# Reading an Arginine-Rich Surface: Mutations in a Small Helical Binder

Picture a protein surface studded with arginines. Each carries a positive charge on a long, flexible arm, and each loses some contact with water when a partner covers it. A binder has to repay that cost, and the question is what to pay with: charge, polarity or sheer bulk, and at which positions.

The target here is a tetratricopeptide repeat protein from an unclassified Rathayibacter, and the chain shown may be one domain of it. Repeats of this family are built from paired helices and often serve as docking surfaces for other proteins.

Target sequence: MAEFSAPVENVDAASAAVLIRRGVALRELGVIEGALEAFDRVVRPTVTSARPVELRAEALLERASTLLSDGRTAPARRDLERVLSRNPDSAAAHELLAVTGR

The binder is a minibinder of 83 residues.

Starting design: MSDDERDELLNLLNDIEVILKKSGRSPRDIRKVRKLVVSVKKREVSDEDVRLMQELVDEERRLGPDPDDLDTFKDAYEILRSR

The predicted pose of the binder on its target:
């Protein structure tokens, strides 16, 4: 009873991975806002939990790709700059930035 | 400011309030964020609001331990300034 009602206070790797896969699937279906919402849940701060660093970067890359597919270049660029601020050598981030014409 | 940019900015400001609360910042900083939310909702963003957001960015850069949190502040400032 209490086990099933307890909130998840940390985003573990399995939960974050599921959210990322959900976002990708929703994007493939053309449900862009649903995809963004799924990625947001990995990226955005919570009061009580640290974000998994590796999966946050993956979610940012997927969110940026989704935003670009929807023609929303400025917010996509913001996500990519966040990735590069932690990993300047991210080939994926550089490739997506090249699409923005930066 | 487009409706999409306004919605994005409101989400960022909500995230900023979360960040300020978890870091134990003063109620004055929380009130700055809430003033910004009111201005954005009313579509009445002033030069003073831009200065308030810049102050929040500068303070987070100086005091905040998490660079991912600072990104949230910087994004909000960029949207607000380009209104």
């Amino acid at each position: 009873m209490a086990e099933f009602s307890a909130p998840v206070e940390n985003v573990d790797a399995a939960s974050a991975a599921v959210l990322i896969r959900r976002g990708v699937a929703l994007r493939e279906l053309g449900v862009i806002e649903g995809a963004l919402e799924a990625f947001d849940r990995v990226v955005r701060p919570t009061v009580t939990s640290a974000r998994p660093v590796e999966l946050r970067a993956e979610a940012l890359l997927e969110r940026a790709s989704t935003l670009l597919s929807d023609g929303r270049t400025a917010p996509a660029r913001r996500d990519l700059e966040r990735v590069l601020s932690r990993n300047p050598d991210s080939a994926a981030a550089h490739e997506l930035l090249a699409v923005t014409g930066r | 400011m487009s409706d999409d940019e306004r919605d994005e900015l409101l989400n960022l400001l909500n995230d900023i309030e979360v960040i300020l609360k978890k870091s134990g910042r003063s109620p004055r900083d929380i009130r700055k964020v809430r003033k910004l939310v009111v201005s954005v909702k009313k579509r009445e963003v002033s030069d003073e609001d831009v200065r308030l957001m810049q102050e929040l960015v500068d303070e987070e850069r100086r005091l905040g331990p998490d660079p991912d949190d600072l990104d949230t502040f910087k994004d909000a400032y960029e949207i607000l300034r380009s209104r």

The site combines helix residues, among them R56, R78, R82 and R86, with a loop running from R44 through P45 to S49, and R51 just beyond. D40 is its one acidic residue. The starting binder met this surface with two helices. Helix 1 supplied E8, D15 and I19; helix 4 and the loop before it supplied a run of aspartates from D66 to D75, then I79.

One caution covers all that follows: structures and outcomes alike were computed, so the effects are plausible predictions that no experiment has tested. Each mutation is written as the old residue and its position, then an arrow, then the new residue.

## Trial 1: D75->E

Binder D75, on helix 4, packed against target R78 and formed a salt bridge with R82. The mutation kept the negative charge and lengthened the side chain. For D75->E against the target, the prediction was plainly unfavorable, and the starting design remained the best design so far. The model gave no trustworthy placement for E75, so its new contacts are unknown. Since the charge was unchanged, the extra length is the likelier culprit.

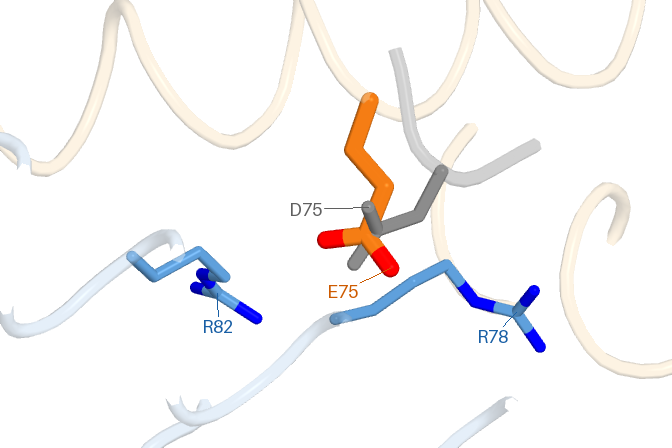
D75->E, with the old side chain in gray, the new one in orange and target residues R78 and R82 in blue. In every panel, a dashed line is a polar contact in that particular model; some don't hold up in repeat predictions, and the text doesn't count them.

## Trial 2: D15->N

On helix 1, D15 paired with target R44 through a salt bridge and rested against P45. Asparagine is nearly the same size but has no charge. By the model's reckoning, the D15->N variant was a much weaker binder than the best design so far, and it was set aside. No reliable pose came with it. The likely reason is the lost charge, which left R44 without its ionic partner.

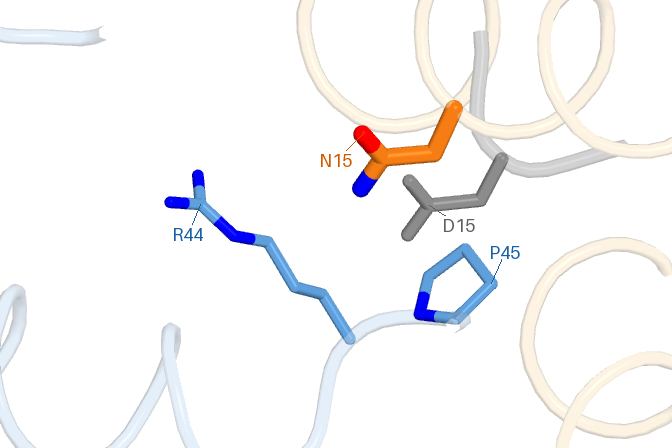
D15->N, shown with target residues R44 and P45.

## Trial 3: K22->R

K22 sits further along helix 1, where its positive charge lay close to that of target R51. The mutation exchanged one positive side chain for another. For the binder in complex with the target, K22->R was a plainly affinity-enhancing change by prediction, and it was carried forward. R22 made only light contact with P45, T46 and S49, while the binder's V18 now packed on P45. Arginine's larger, hydrogen-bonding head group may suit this polar loop better, though such light contacts explain the gain only in part.

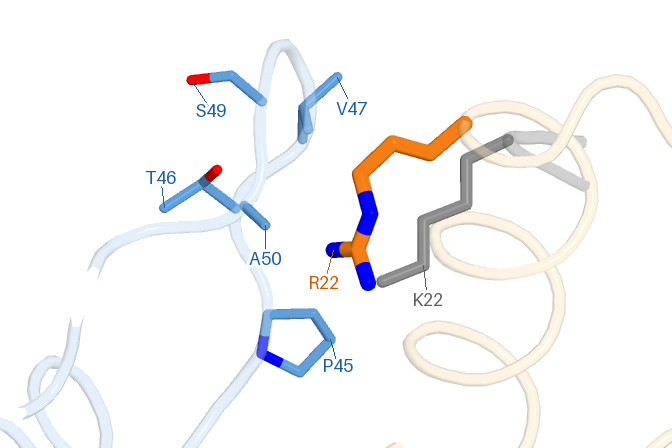
K22->R, shown with target residues P45, T46, V47, S49 and A50.

## Trial 4: D71->E

D71, on helix 4, packed on target R82 and formed a salt bridge with R86. As in the first trial, an aspartate became a glutamate. The D71->E variant was built from the best design so far. Toward the target, it was predicted to be plainly the weaker binder, and it was dropped. E71 still lay against R82 but lost its bridge to R86. Binder D66 picked up a salt bridge with R86, and T72 a hydrogen bond to R82, yet P67's backbone hydrogen bond to R86 and V18's packing on V47 disappeared. The longer acid probably fits less well here.

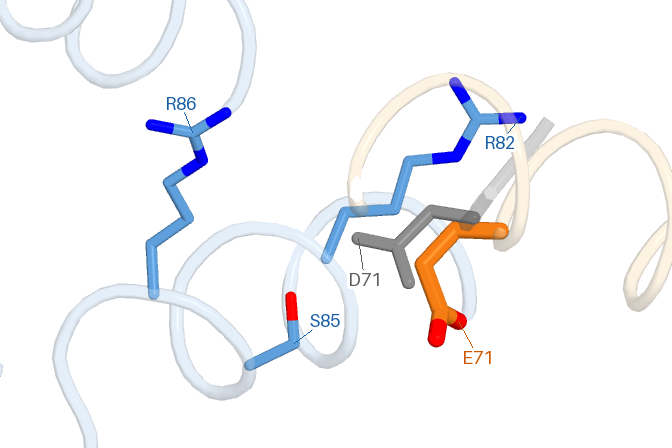
D71->E, shown with target residues R82, S85 and R86.

## Trial 5: I79->Y

Near the end of helix 4, I79 packed on target R78. Tyrosine is bulkier, aromatic and more polar. For I79->Y against the target, the prediction was plainly unfavorable, and isoleucine stayed. The model could not place Y79 with confidence, so there are no new contacts to interpret. Its greater size may be the trouble, but that is a tentative reading.

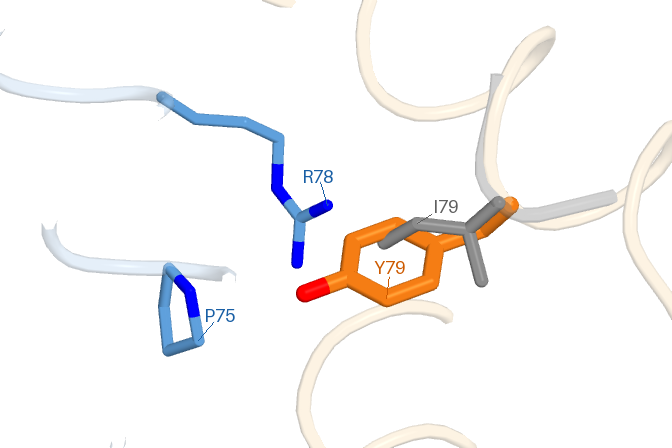
I79->Y, with the variant laid onto the earlier design's pose, and target residues P75 and R78.

## Trial 6: T72->D

T72, also on helix 4, made only glancing contact with target R82. The mutation put a negative charge there. By the model's reckoning, the T72->D variant was a plainly stronger binder than the best design so far, and it took that place. D72 formed a salt bridge with R82. Its neighbor D71 gained a salt bridge with R56 and a backbone hydrogen bond to R82. An acid facing an arginine is the simplest explanation.

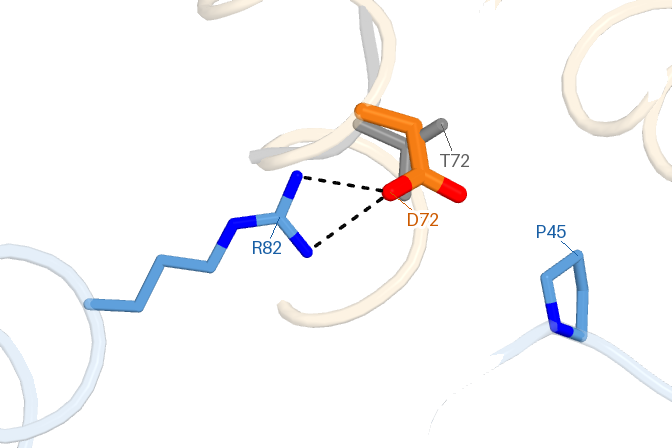
T72->D, shown with target residues P45 and R82.

## Trial 7: N11->K + N14->E

Here two mutations came together on helix 1. N11 and N14 were both neutral, and each only brushed target R44. For the binder in complex with the target, the N11->K + N14->E variant was predicted to be a plainly affinity-enhancing change, and both mutations were kept. K11 formed a salt bridge with D40, the site's lone acid, and E14 formed one with R44. R22 again lay close to the like-charged R51. Two new pairs of opposite charge probably account for the gain, but nothing here separates one mutation's share from the other's.

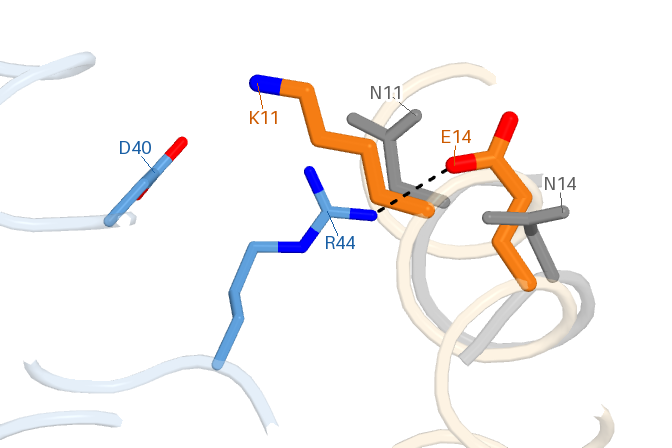
N11->K and N14->E, shown with target residues D40 and R44.

## Trial 8: K41->I

K41 is on helix 2 and had no steady contact with the target. The mutation replaced a charged side chain with a greasy one. The K41->I variant was built from the best design so far. Toward the target, it was predicted to be much the weaker binder, and it went no further. I41 touched nothing on the target either, but the whole pose shifted: D69 lost its salt bridge with R51, D71 its backbone hydrogen bond to R82, and R22 its proximity to R51. Why a residue outside the interface should do this, the contacts don't say.

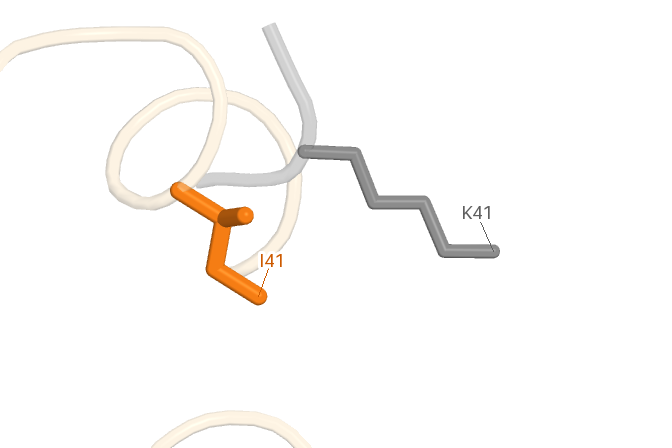
K41->I, with the old binder laid onto the new pose; no target residue is close enough to be drawn.

## Trial 9: D69->K

D69, near the start of helix 4, held target R51 in a salt bridge. Lysine reverses the charge. For D69->K against the target, the prediction was strongly unfavorable, and D69 stayed. K69 had no dependable pose. A positive charge beside R51 would be expected to repel it, which makes this result easy to rationalize.

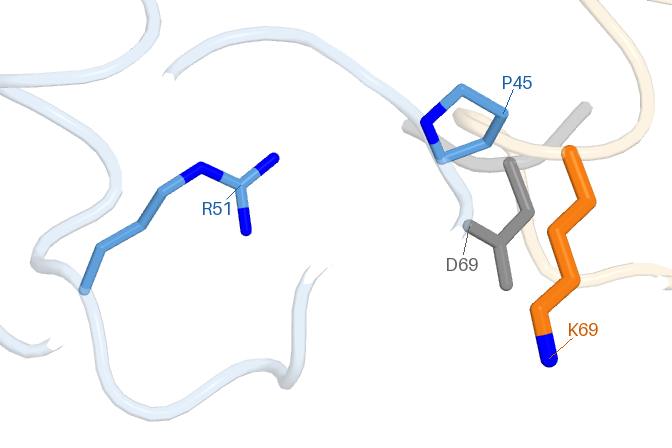
D69->K, shown with target residues P45 and R51.

## Trial 10: E8->L + P67->R

E8, on helix 1, packed on target P75 and R78 and formed a salt bridge with R78. P67, at the start of helix 4, gave a backbone hydrogen bond to R86. By the model's reckoning, the E8->L + P67->R variant was a much weaker binder than the best design so far, and neither mutation was retained. Neither new side chain was placed reliably. One mutation removed a negative charge and the other added a positive one, both poor matches for arginines, but their effects can't be separated.

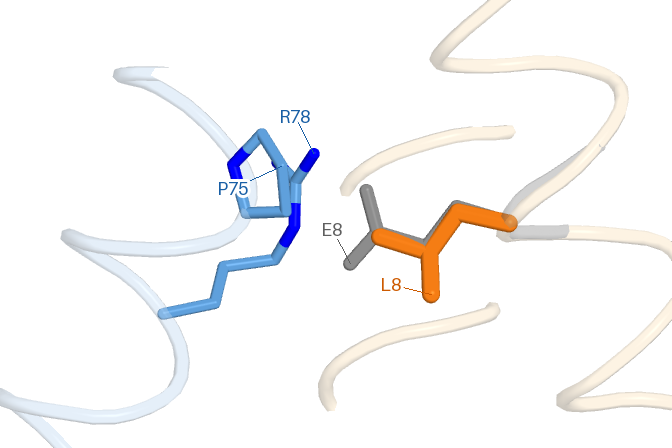
E8->L, with the variant laid onto the earlier design's pose, and target residues P75 and R78.

## Trial 11: E8->L + D68->F

E8->L returned with a different companion. E8 had the contacts just described; D68, on helix 4, packed on target R56 and formed salt bridges with R56 and R86. For the binder in complex with the target, the E8->L + D68->F variant was predicted to be a strongly affinity-reducing change, and it was discarded. L8 still packed on R78, and F68 spread over V53, R56, A57, L60 and R86. D66 and D69 both bridged to R56, but D69 let go of R51, and D71 of R56. Ample new packing apparently failed to repay two lost acids, whichever mattered more.

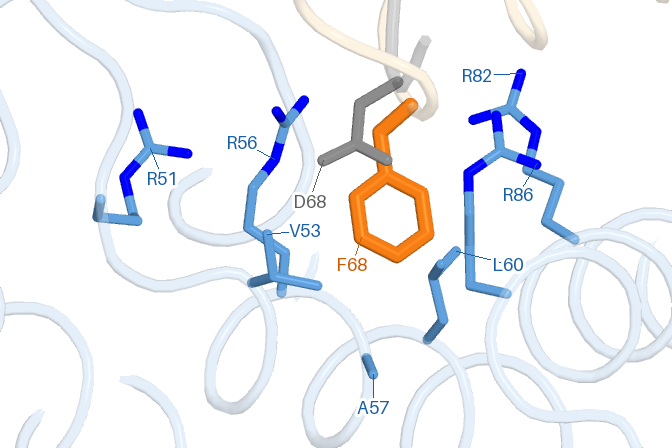
D68->F, shown with target residues R51, V53, R56, A57, L60, R82 and R86.

## Trial 12: E5->D

E5, near the start of helix 1, had no steady contact with the target. The mutation shortened the side chain and kept its charge. The E5->D variant was built from the best design so far. Toward the target, it was predicted to be neither stronger nor weaker, and E5 was kept. D5 did form a salt bridge with R78. That contact brought no predicted gain, perhaps because E8 already served the same arginine.

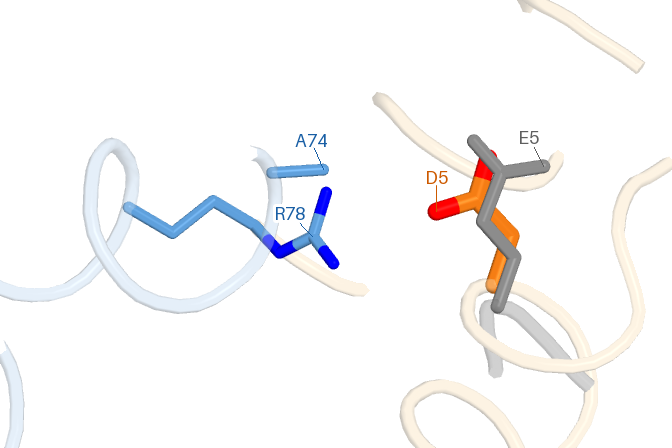
E5->D, shown with target residues A74 and R78.

## Trial 13: R43->G

R43 lies in a binder loop, without steady contact with the target. Glycine removes its side chain altogether. For R43->G against the target, the prediction was no appreciable effect, and the arginine stayed. G43 touched nothing, though V18 now packed on T46. A side chain that had no part in the interface would be expected to matter little.

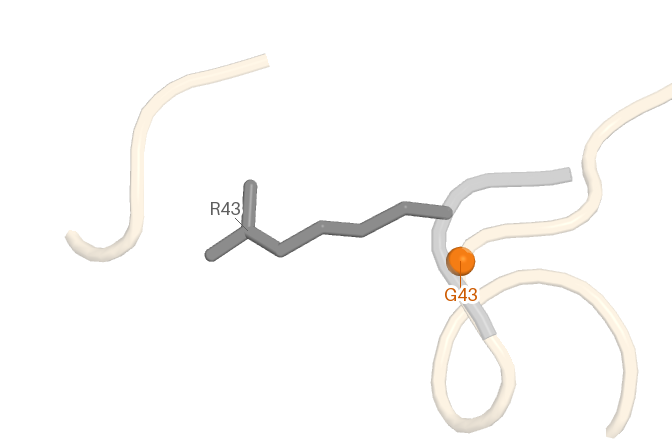
R43->G; no target residue is close enough to be drawn.

## Trial 14: D72->W

This trial came back to position 72, where D72 held target R82 in a salt bridge. Tryptophan offers a large aromatic surface and no charge. By the model's reckoning, the D72->W variant was a much weaker binder than the best design so far, and D72 stayed. W72 packed on V43, P45 and R82. D68 shifted its packing from R56 to R86, while D71 lost both its salt bridge with R56 and its backbone hydrogen bond to R82. The added surface seems not to have made up for the missing charge.

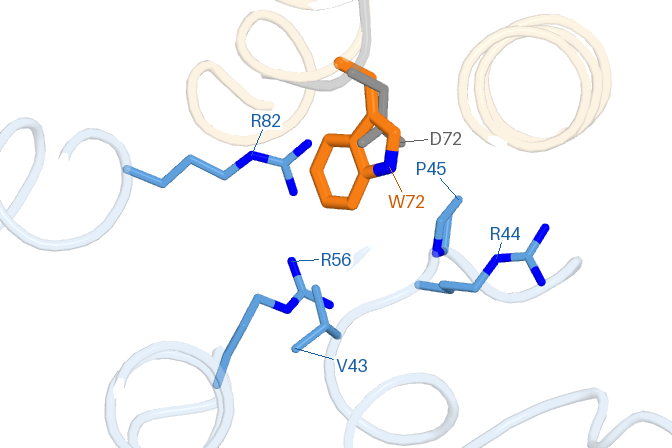
D72->W, shown with target residues V43, R44, P45, R56 and R82.

## Trial 15: D71->N + D72->G

Two neighboring acids changed at once. D71 formed salt bridges with target R56 and R86, packed on R82 and gave it a backbone hydrogen bond; D72 had its salt bridge with R82. For the binder in complex with the target, the D71->N + D72->G variant was predicted to be a plainly affinity-reducing change, and it was not adopted. N71 kept only its packing on R82, which G72 merely grazed. Losing two negative charges among arginines is a likely cause, with the shares unresolved.

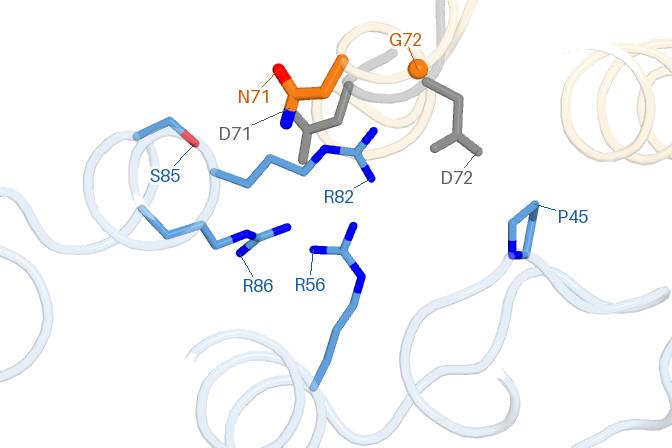
D71->N and D72->G, shown with target residues P45, R56, R82, S85 and R86.

## Trial 16: L12->Y

L12, on helix 1, made slight contact with target R82. Tyrosine is larger and aromatic. The L12->Y variant was built from the best design so far. Toward the target, it was predicted to be plainly the stronger binder, and it was carried forward. Y12 packed on R78. Aromatic rings often pair well with arginine, and here no acid was given up to gain one.

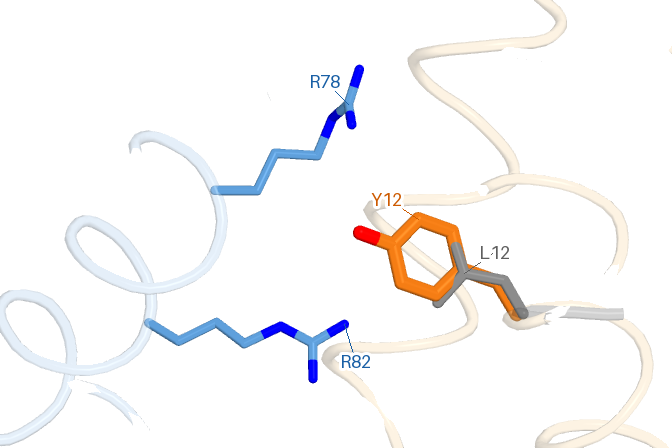
L12->Y, shown with target residues R78 and R82.

## Trial 17: E5->K + D72->W

With Y12 in place, tryptophan came back at position 72, joined by a charge reversal at position 5. E5 only grazed target R78; D72 bridged to R82. For E5->K + D72->W against the target, the prediction was strongly unfavorable, and both mutations were rejected. K5 found no steady contact. W72 packed on V43, R44, P45 and R82, and Y12 gained a hydrogen bond to R82, but P67 lost its backbone hydrogen bond to R86, and D69 and D71 their salt bridges with R51 and R56. D72->W had done badly alone, so it probably contributed; the part played by E5->K is unknown.

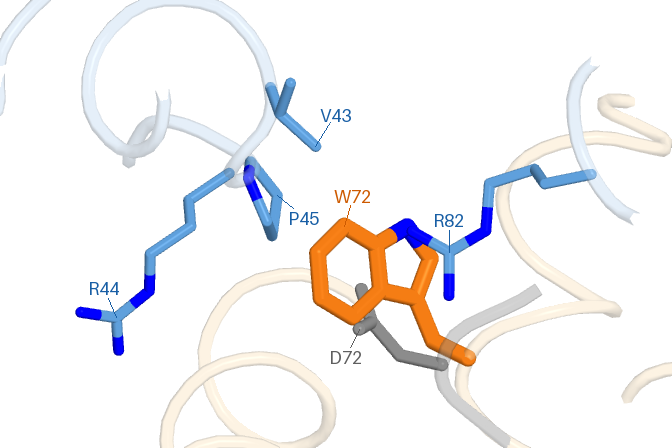
D72->W, shown with target residues V43, R44, P45 and R82.

## The Design That Emerged

The overall best was the design from the L12->Y trial, which combines K22->R, T72->D, N11->K + N14->E and L12->Y. It was predicted to bind far more strongly than the starting design, through an interface the model placed with confidence.

Final design: MSDDERDELLKYLEDIEVILKRSGRSPRDIRKVRKLVVSVKKREVSDEDVRLMQELVDEERRLGPDPDDLDDFKDAYEILRSR

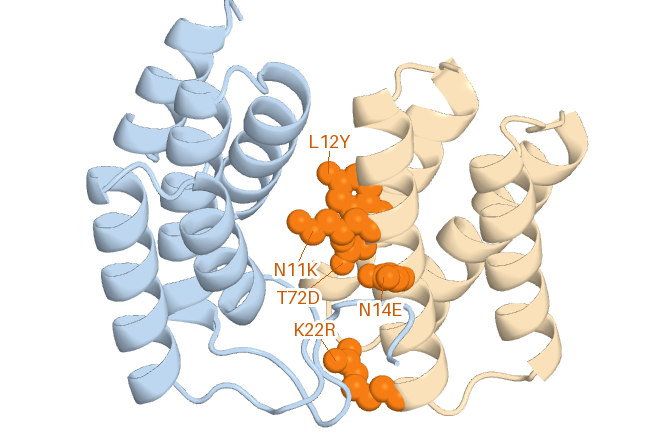
The whole final complex, with the target in pale blue, the binder in pale orange, and the side chains that differ from the start as orange spheres.

## What This Target Wants from a Binder

Above all, the predictions favor negative charge, precisely placed. On helix 4, D68, D69, D71, D72 and D75 face target R51, R56, R78, R82 and R86. Aspartate is the safer choice at 71 and 75, where glutamate was predicted to be worse, so length seems to matter as well as charge. At 69, reversing the charge was strongly disfavored. At 72, aspartate beat threonine, and tryptophan fared badly both times it appeared. The case for D68 is less certain, because its only replacement came along with E8->L.

On helix 1, D15 appears to need its charge to hold R44. E8 probably needs its own for R78, though it was never tested alone. E14 and K11 appear to help by pairing with R44 and D40, but they arrived together. K11 is a reminder that a positive side chain can belong here, provided it finds the target's rare acid.

Between the charges, modest packing has its place. Y12 seems to suit R78, I79 was preferred to tyrosine against that same arginine, and V18 and I19 lie against P45, although those two were never varied. R22 seems to suit the polar loop from T46 to S49, even with R51 nearby.

What the predictions advise against is trading an acid for greasy or aromatic surface, or placing new positive charge among the arginines. They also counsel care away from the interface: R43->G changed little, while K41->I was predicted to cost a great deal, for reasons the contacts leave open.